The target is a histidine phosphatase family protein from Bacillaceae; the sequence shown may be one domain of it.

Target sequence: MQITFIRHLPTDWNKTQRLQGRRDIGISPLAEPFRQGIIRNKKLLKELSPFDIVLTSTLKRTQQTAQLYGYSFETEPLLDELDFGPFEGLPKEKLYEKHREQWMEQPKELVLGESIKDLENRIILFLDKYKEWDNVLVFGHGSWMRAIVSYFQYGHINNMNKMTVENNECITLTFHF

Starting design, a 66-residue minibinder: METTLTITINNPETGRTRTFTATLFDDGRITASVSSDDGDDDDDEDLPPNAQQAFQNLIRIFRPRR

Every structure and every effect on binding described here was computed by structure-based prediction; none was measured.

## Variant 1: Ile9Val and Ile59Leu

The first substitutions, Ile9Val in the binder's first strand and Ile59Leu in its helix, went into the starting design, which served as the first running best. With both introduced, predicted binding to the target was improved. At position 9, isoleucine had rested against Glu169 and Ile171 of the target, and the smaller valine kept both neighbors. At position 59, isoleucine had made only slight contact with the target's Phe175 and Phe177, whereas leucine packed firmly against both. A plausible reason is that leucine's nonpolar side chain suits these two aromatic rings. Because the substitutions arrived together, neither can claim the gain alone. Both were carried forward in the new running best.

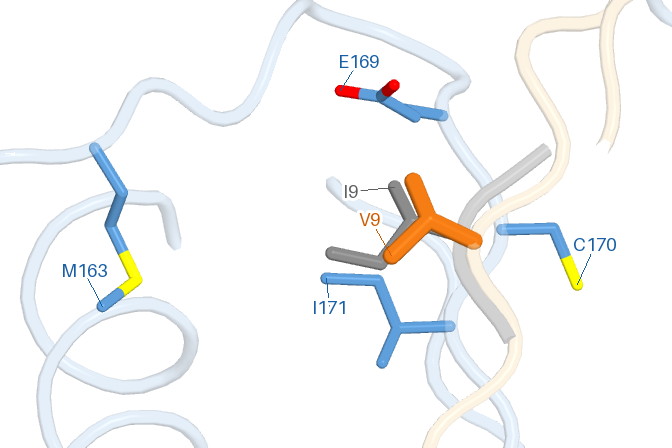
Ile9Val in close-up, with the old side chain in gray, the new one in orange and target residues Met163, Glu169, Cys170 and Ile171 in blue. These views use one predicted model apiece and draw its polar contacts as dashes; the text counts only contacts that most of the models share.

## Variant 2: Leu5Arg and Phe20Leu

This variant combined Leu5Arg, in the first strand, with Phe20Leu, in the second. The pair was predicted to be strongly unfavorable for binding. In the running best, Leu5 sat against the target's Phe152 and Phe175, while Phe20 lay on Gln153. After the substitutions, neither new side chain was placed reliably enough for its contacts to be read. The likely problem at position 5 is charge: arginine would bring a positive group to a spot where leucine had met two aromatic rings. How much Phe20Leu contributed cannot be separated out. The running best stayed as it was.

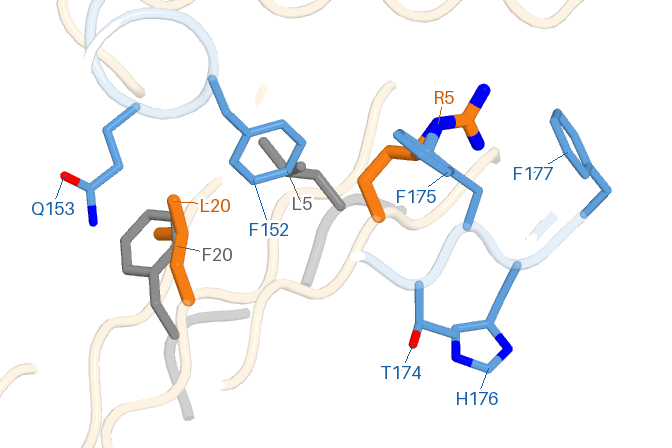
Leu5Arg and Phe20Leu, shown with target residues Phe152, Gln153, Thr174, Phe175, His176 and Phe177.

## Variant 3: Asn10Phe and Leu59Thr

Here Asn10Phe, in the first strand, was joined by Leu59Thr, in the helix. Due to these substitutions, the interaction was heavily undermined in the prediction. Asn10 had packed on the target's Leu44 and paired with Cys170, backbone to backbone. Phenylalanine kept that pairing and also reached Arg40, so lost contact at position 10 does not explain the result. At position 59, threonine kept only a faint touch on Phe175 and lost Phe177. Threonine is smaller and more polar than leucine, which may have cost nonpolar contact there. The two effects were not isolated, and the running best was retained.

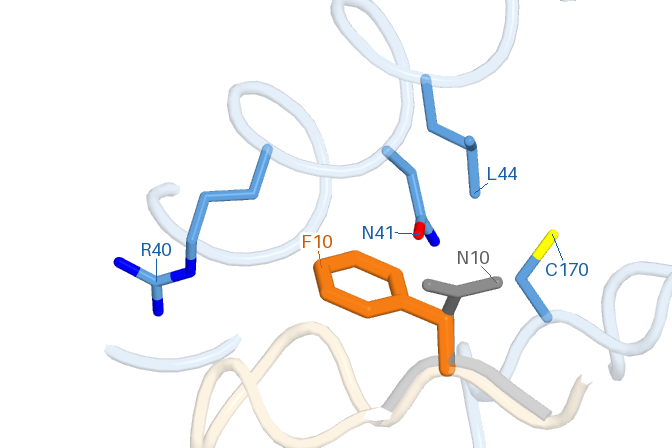
Asn10Phe beside target residues Arg40, Asn41, Leu44 and Cys170.

## Variant 4: Ala54Ser and Phe62Ile

Both substitutions lay in the helix: Ala54Ser and Phe62Ile. Together they were expected to lower binding greatly. Ala54 had packed on the target's Tyr154; serine instead used its side chain to hydrogen-bond with the backbone of Gly155. Phe62 had packed on Met1, Lys131, Phe175 and Phe177. Isoleucine held on to Met1 and both phenylalanines, exchanging Lys131 for Leu127. The substitution at 62 removed an aromatic ring from an aromatic neighborhood, which may have mattered, though the contact list alone looks too well preserved to account for so large a loss. The running best was unchanged.

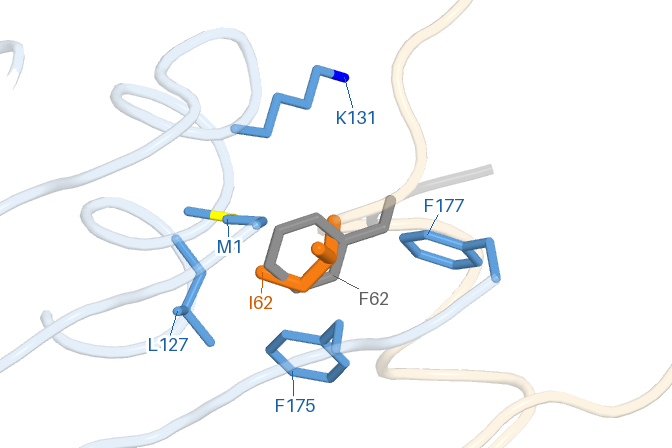
Phe62Ile with target residues Met1, Leu127, Lys131, Phe175 and Phe177.

## Variant 5: Asn10Trp and Phe62His

The next variant returned to two positions already tested, with Asn10Trp and Phe62His. When the pair was introduced into the running best, predicted binding was severely weakened. The original Asn10 packed on the target's Leu44 and paired through its backbone with Cys170, while Phe62 covered Met1, Lys131, Phe175 and Phe177. Neither replacement had a trustworthy modelled position, so their new contacts cannot be described. Histidine is aromatic but more polar than phenylalanine, which may make it a poorer match for this largely nonpolar patch. Tryptophan's share of the loss remains unknown. Neither substitution was kept.

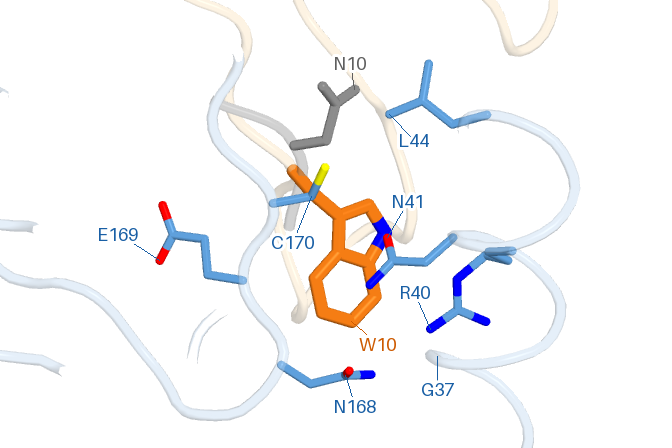
Asn10Trp near target residues Gly37, Arg40, Asn41, Leu44, Asn168, Glu169 and Cys170.

## Variant 6: Ile61Ala and Phe62Met

Two neighboring helix positions changed here, through Ile61Ala and Phe62Met. The combination was predicted to be very unfavorable for binding. Ile61 had packed on the target's Ile124, Leu127 and Asp128, and its backbone had hydrogen-bonded to Lys131. Alanine was left with only a light touch on Lys131, as expected of a much smaller side chain. Methionine, by contrast, kept all of Phe62's contacts and added Leu127. The visible loss was therefore at position 61, but the pairing prevents a firm assignment of blame. The running best carried on without either substitution.

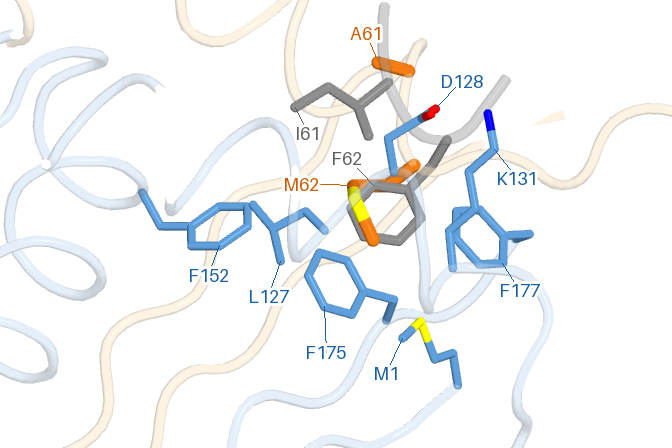
Phe62Met and Ile61Ala, with target residues Met1, Leu127, Asp128, Lys131, Phe152, Phe175 and Phe177.

## Variant 7: Asn11Tyr and Leu58Trp

This variant placed Asn11Tyr at the end of the first strand and Leu58Trp in the helix. Due to the two substitutions, the modelled interaction was badly undermined. Asn11 had made only marginal contact with the target's Glu166 and Glu169. Leu58 was more deeply involved, packing on Tyr151, Phe152 and Phe175. Neither new aromatic side chain could be positioned with confidence. One possible reason is size: tryptophan is much bulkier than leucine and may not fit among those three rings. Asn11Tyr could also have contributed. The running best again remained in place.

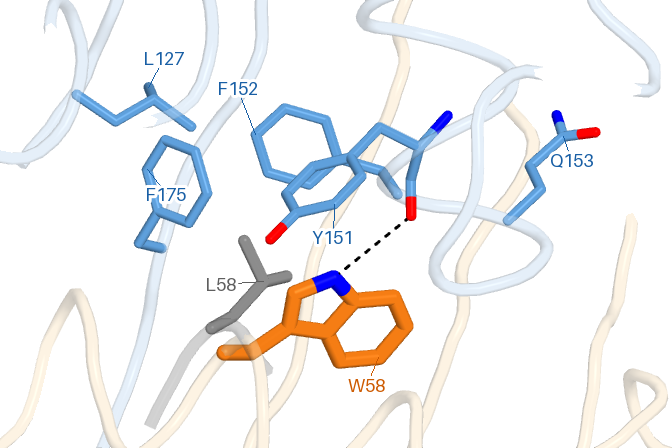
Leu58Trp with target residues Tyr151, Phe152, Gln153, Leu127 and Phe175.

## Variant 8: Thr17Val and Gln52Arg

Thr17Val, in the second strand, and Gln52Arg, in the helix, were introduced next. Here the pair was predicted to raise binding. Neither original residue had a steady contact with the target, and neither replacement gained one. Elsewhere, Asn11 packed on the target's Glu169, while a hydrogen bond between Thr6 and Thr174 and one from Ile61's backbone to Lys131 disappeared. These mixed shifts do not explain the improvement, and the two substitutions were not tested apart. Both were carried forward, joining Ile9Val and Ile59Leu in the new running best.

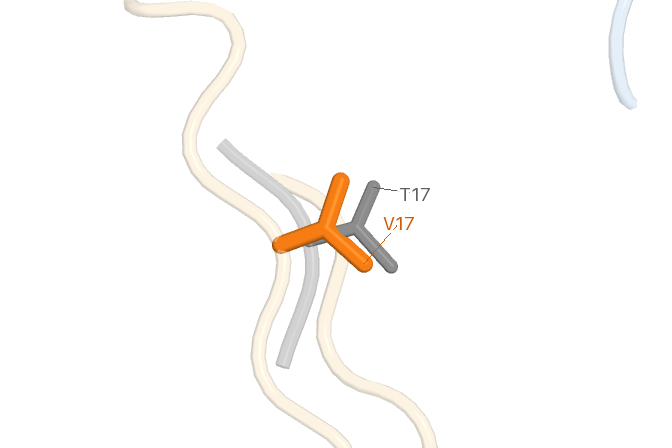
Thr17Val, at a position with no target residue close enough to be drawn.

## Variant 9: Asp40Arg and Pro49Glu

Two loop positions changed in this variant, with Asp40Arg and Pro49Glu. When they were introduced into the running best, predicted binding was left essentially unchanged. Position 40 had no steady contact with the target before or after, despite its reversal of charge. Pro49 had packed on the target's Tyr154; glutamate made no steady contact, and neighboring Pro48 lost its own hold on Tyr154. These loop contacts may therefore contribute little, although small opposing effects could have canceled out. With no clear gain, the running best was kept.

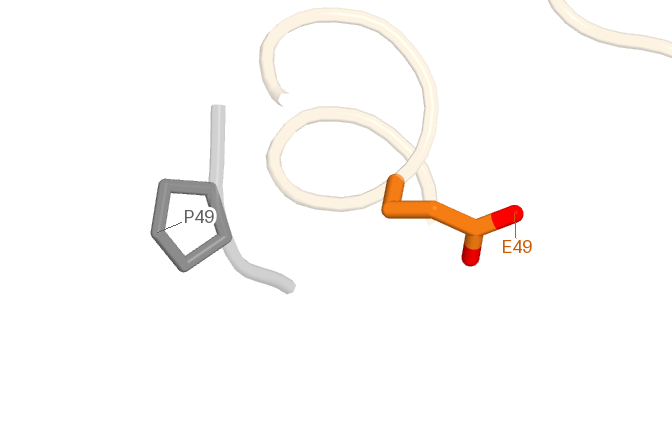
Pro49Glu, with the old binder laid onto the new pose and no target residue close enough to be drawn.

## Variant 10: Glu13Arg and Arg16Phe

Here Glu13Arg, in the loop after the first strand, was combined with Arg16Phe, in the second strand. The pair was predicted to be strongly unfavorable for binding. Glu13 had packed on the target's Pro33 and Phe34 and hydrogen-bonded to Asn168. Arginine gave up those contacts but formed a salt bridge with Glu166, as its opposite charge allows. Position 16 had no steady target contact with either residue. The contacts thus offer no clear cause for the large loss, and this variant alone could not say which substitution was responsible. The running best did not change.

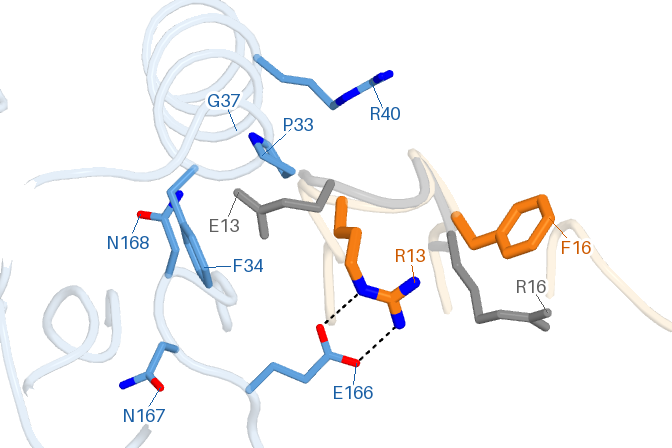
Glu13Arg and Arg16Phe, with target residues Pro33, Phe34, Gly37, Arg40, Glu166, Asn167 and Asn168.

## Variant 11: Glu13Arg and Asn57Ala

Glu13Arg appeared again, this time alongside Asn57Ala in the helix. Despite the two substitutions, the interaction was essentially undisturbed in the prediction. Arg13 once more exchanged the contacts with Pro33, Phe34 and Asn168 for a salt bridge with the target's Glu166. Asn57 had packed on Tyr151 and used its side chain to hydrogen-bond with the backbone of Gly155; alanine lost that bond but still packed on both residues. The new salt bridge may have offset what was lost at position 13. The comparison with the previous variant casts suspicion on Arg16Phe, without proving it. The running best stayed.

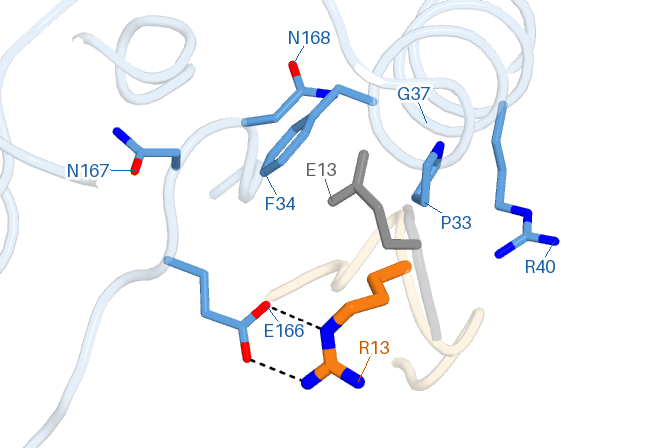
Glu13Arg with target residues Pro33, Phe34, Gly37, Arg40, Glu166, Asn167 and Asn168.

## Variant 12: Asp44Thr and Pro48Val

Both substitutions, Asp44Thr and Pro48Val, fell in loops. Here they were expected to keep binding steady. Asp44 had no steady contact with the target, and neither did its threonine replacement. Pro48 had packed on the target's Tyr154, but valine did not, and Pro49 and Ala54 lost their contacts with the same tyrosine. Such a broad retreat from Tyr154 without a predicted penalty suggests that this patch carries little weight. Neither substitution was adopted.

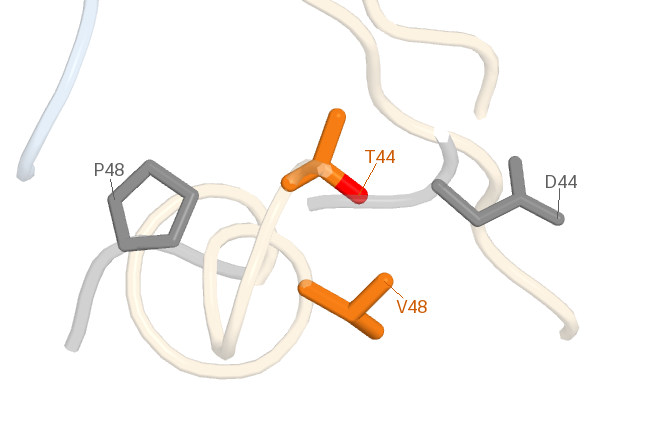
Pro48Val and Asp44Thr, with the old binder laid onto the new pose and no target residue close enough to be drawn.

## Variant 13: Ile7Met and Phe62Gly

This variant paired Ile7Met, in the first strand, with Phe62Gly, in the helix. With both introduced into the running best, predicted binding was greatly weakened. Ile7 had packed on the target's Val149, Gln153 and Leu173, and Phe62 on Met1, Lys131, Phe175 and Phe177. Neither new residue was placed confidently. Glycine has no side chain beyond hydrogen, so it could not replace the broad nonpolar surface of phenylalanine, a likely part of the loss. The effect of methionine was not isolated. The running best was retained.

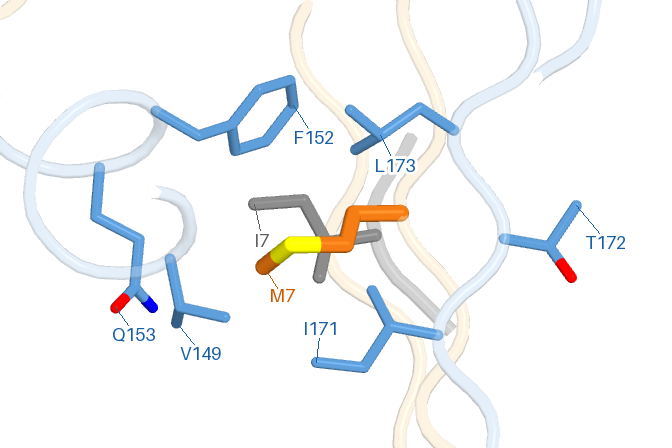
Ile7Met near target residues Val149, Phe152, Gln153, Ile171, Thr172 and Leu173.

## Variant 14: Glu2Pro and Asn57Ala

Glu2Pro, near the start of the chain, was tested with a second appearance of Asn57Ala. The pair was predicted to be neutral for binding. Glu2 had only grazed the target's His176 and Phe177, and proline still brushed His176. At position 57, alanine kept the packing on Tyr151 but lost the side-chain hydrogen bond to the backbone of Gly155. That bond again went missing without a predicted cost, so it may add little. The running best remained unchanged.

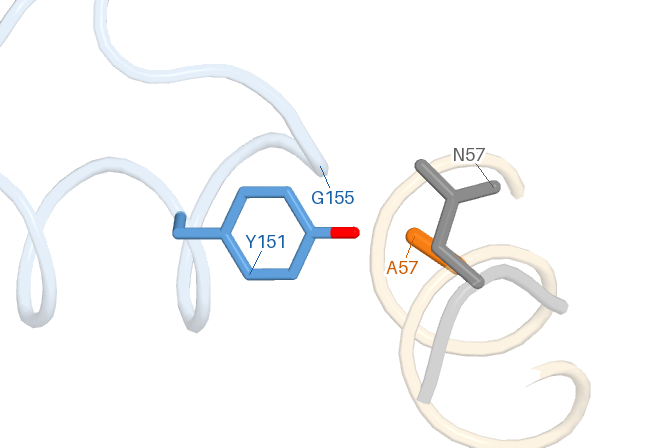
Asn57Ala with target residues Tyr151 and Gly155.

## Variant 15: Ile7Val and Phe62Tyr

The last variant combined Ile7Val with Phe62Tyr. Due to these substitutions, the interaction was severely undermined in the prediction. Valine kept Ile7's contacts with the target's Val149 and Leu173 but lost Gln153, consistent with its smaller size. Tyrosine kept every contact of Phe62, added Leu127 and hydrogen-bonded through its side chain to that residue's backbone. More contacts therefore did not mean better predicted binding, and the list does not explain the size of the loss. Neither substitution was kept.

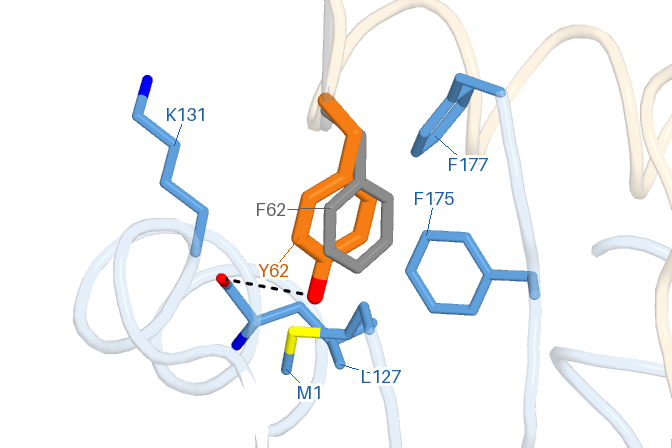
Phe62Tyr with target residues Met1, Leu127, Lys131, Phe175 and Phe177.

## The final design

The overall best was the design from variant 8, carrying Ile9Val, Thr17Val, Gln52Arg and Ile59Leu. Its predicted binding was far better than that of the starting design.

Final design: METTLTITVNNPETGRVRTFTATLFDDGRITASVSSDDGDDDDDEDLPPNARQAFQNLLRIFRPRR

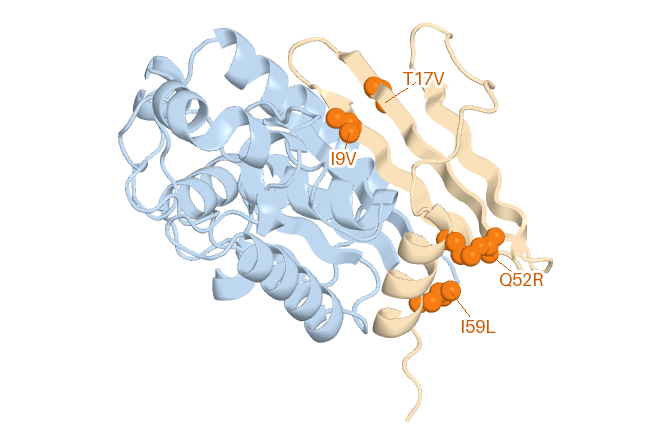
The whole final complex, with the target in pale blue, the binder in pale orange and the side chains that differ from the start as orange spheres.

## What this target wants from a binder

The predictions favor a binder strand that pairs with the target's edge strand, from Cys170 to His176, and a helix that covers its nonpolar surface. On the strand, positions 5, 7 and 9 call for nonpolar side chains: leucine, isoleucine and valine in the final design. Arginine at 5, and methionine or valine at 7, appeared only in much weaker pairs. Asparagine is the safer choice at 10, since both variants with a large aromatic there fared badly.

On the helix, leucine at 58 and 59 and isoleucine at 61 supply nonpolar contact. Position 62 favors phenylalanine: isoleucine, histidine, methionine, glycine and tyrosine all featured in large predicted losses. Each had a partner substitution, so the pattern is suggestive rather than proven.

Other positions look more forgiving. Glutamate or arginine may serve at 13, alanine was tolerated at 57, and the proline contacts with Tyr154 seem dispensable. Arg16Phe is best avoided, though its harm was never isolated. The gain that came with Thr17Val and Gln52Arg is a reminder that positions away from the target can matter too. Above all, the predictions favor preserving the nonpolar core of the interface over simply adding contacts.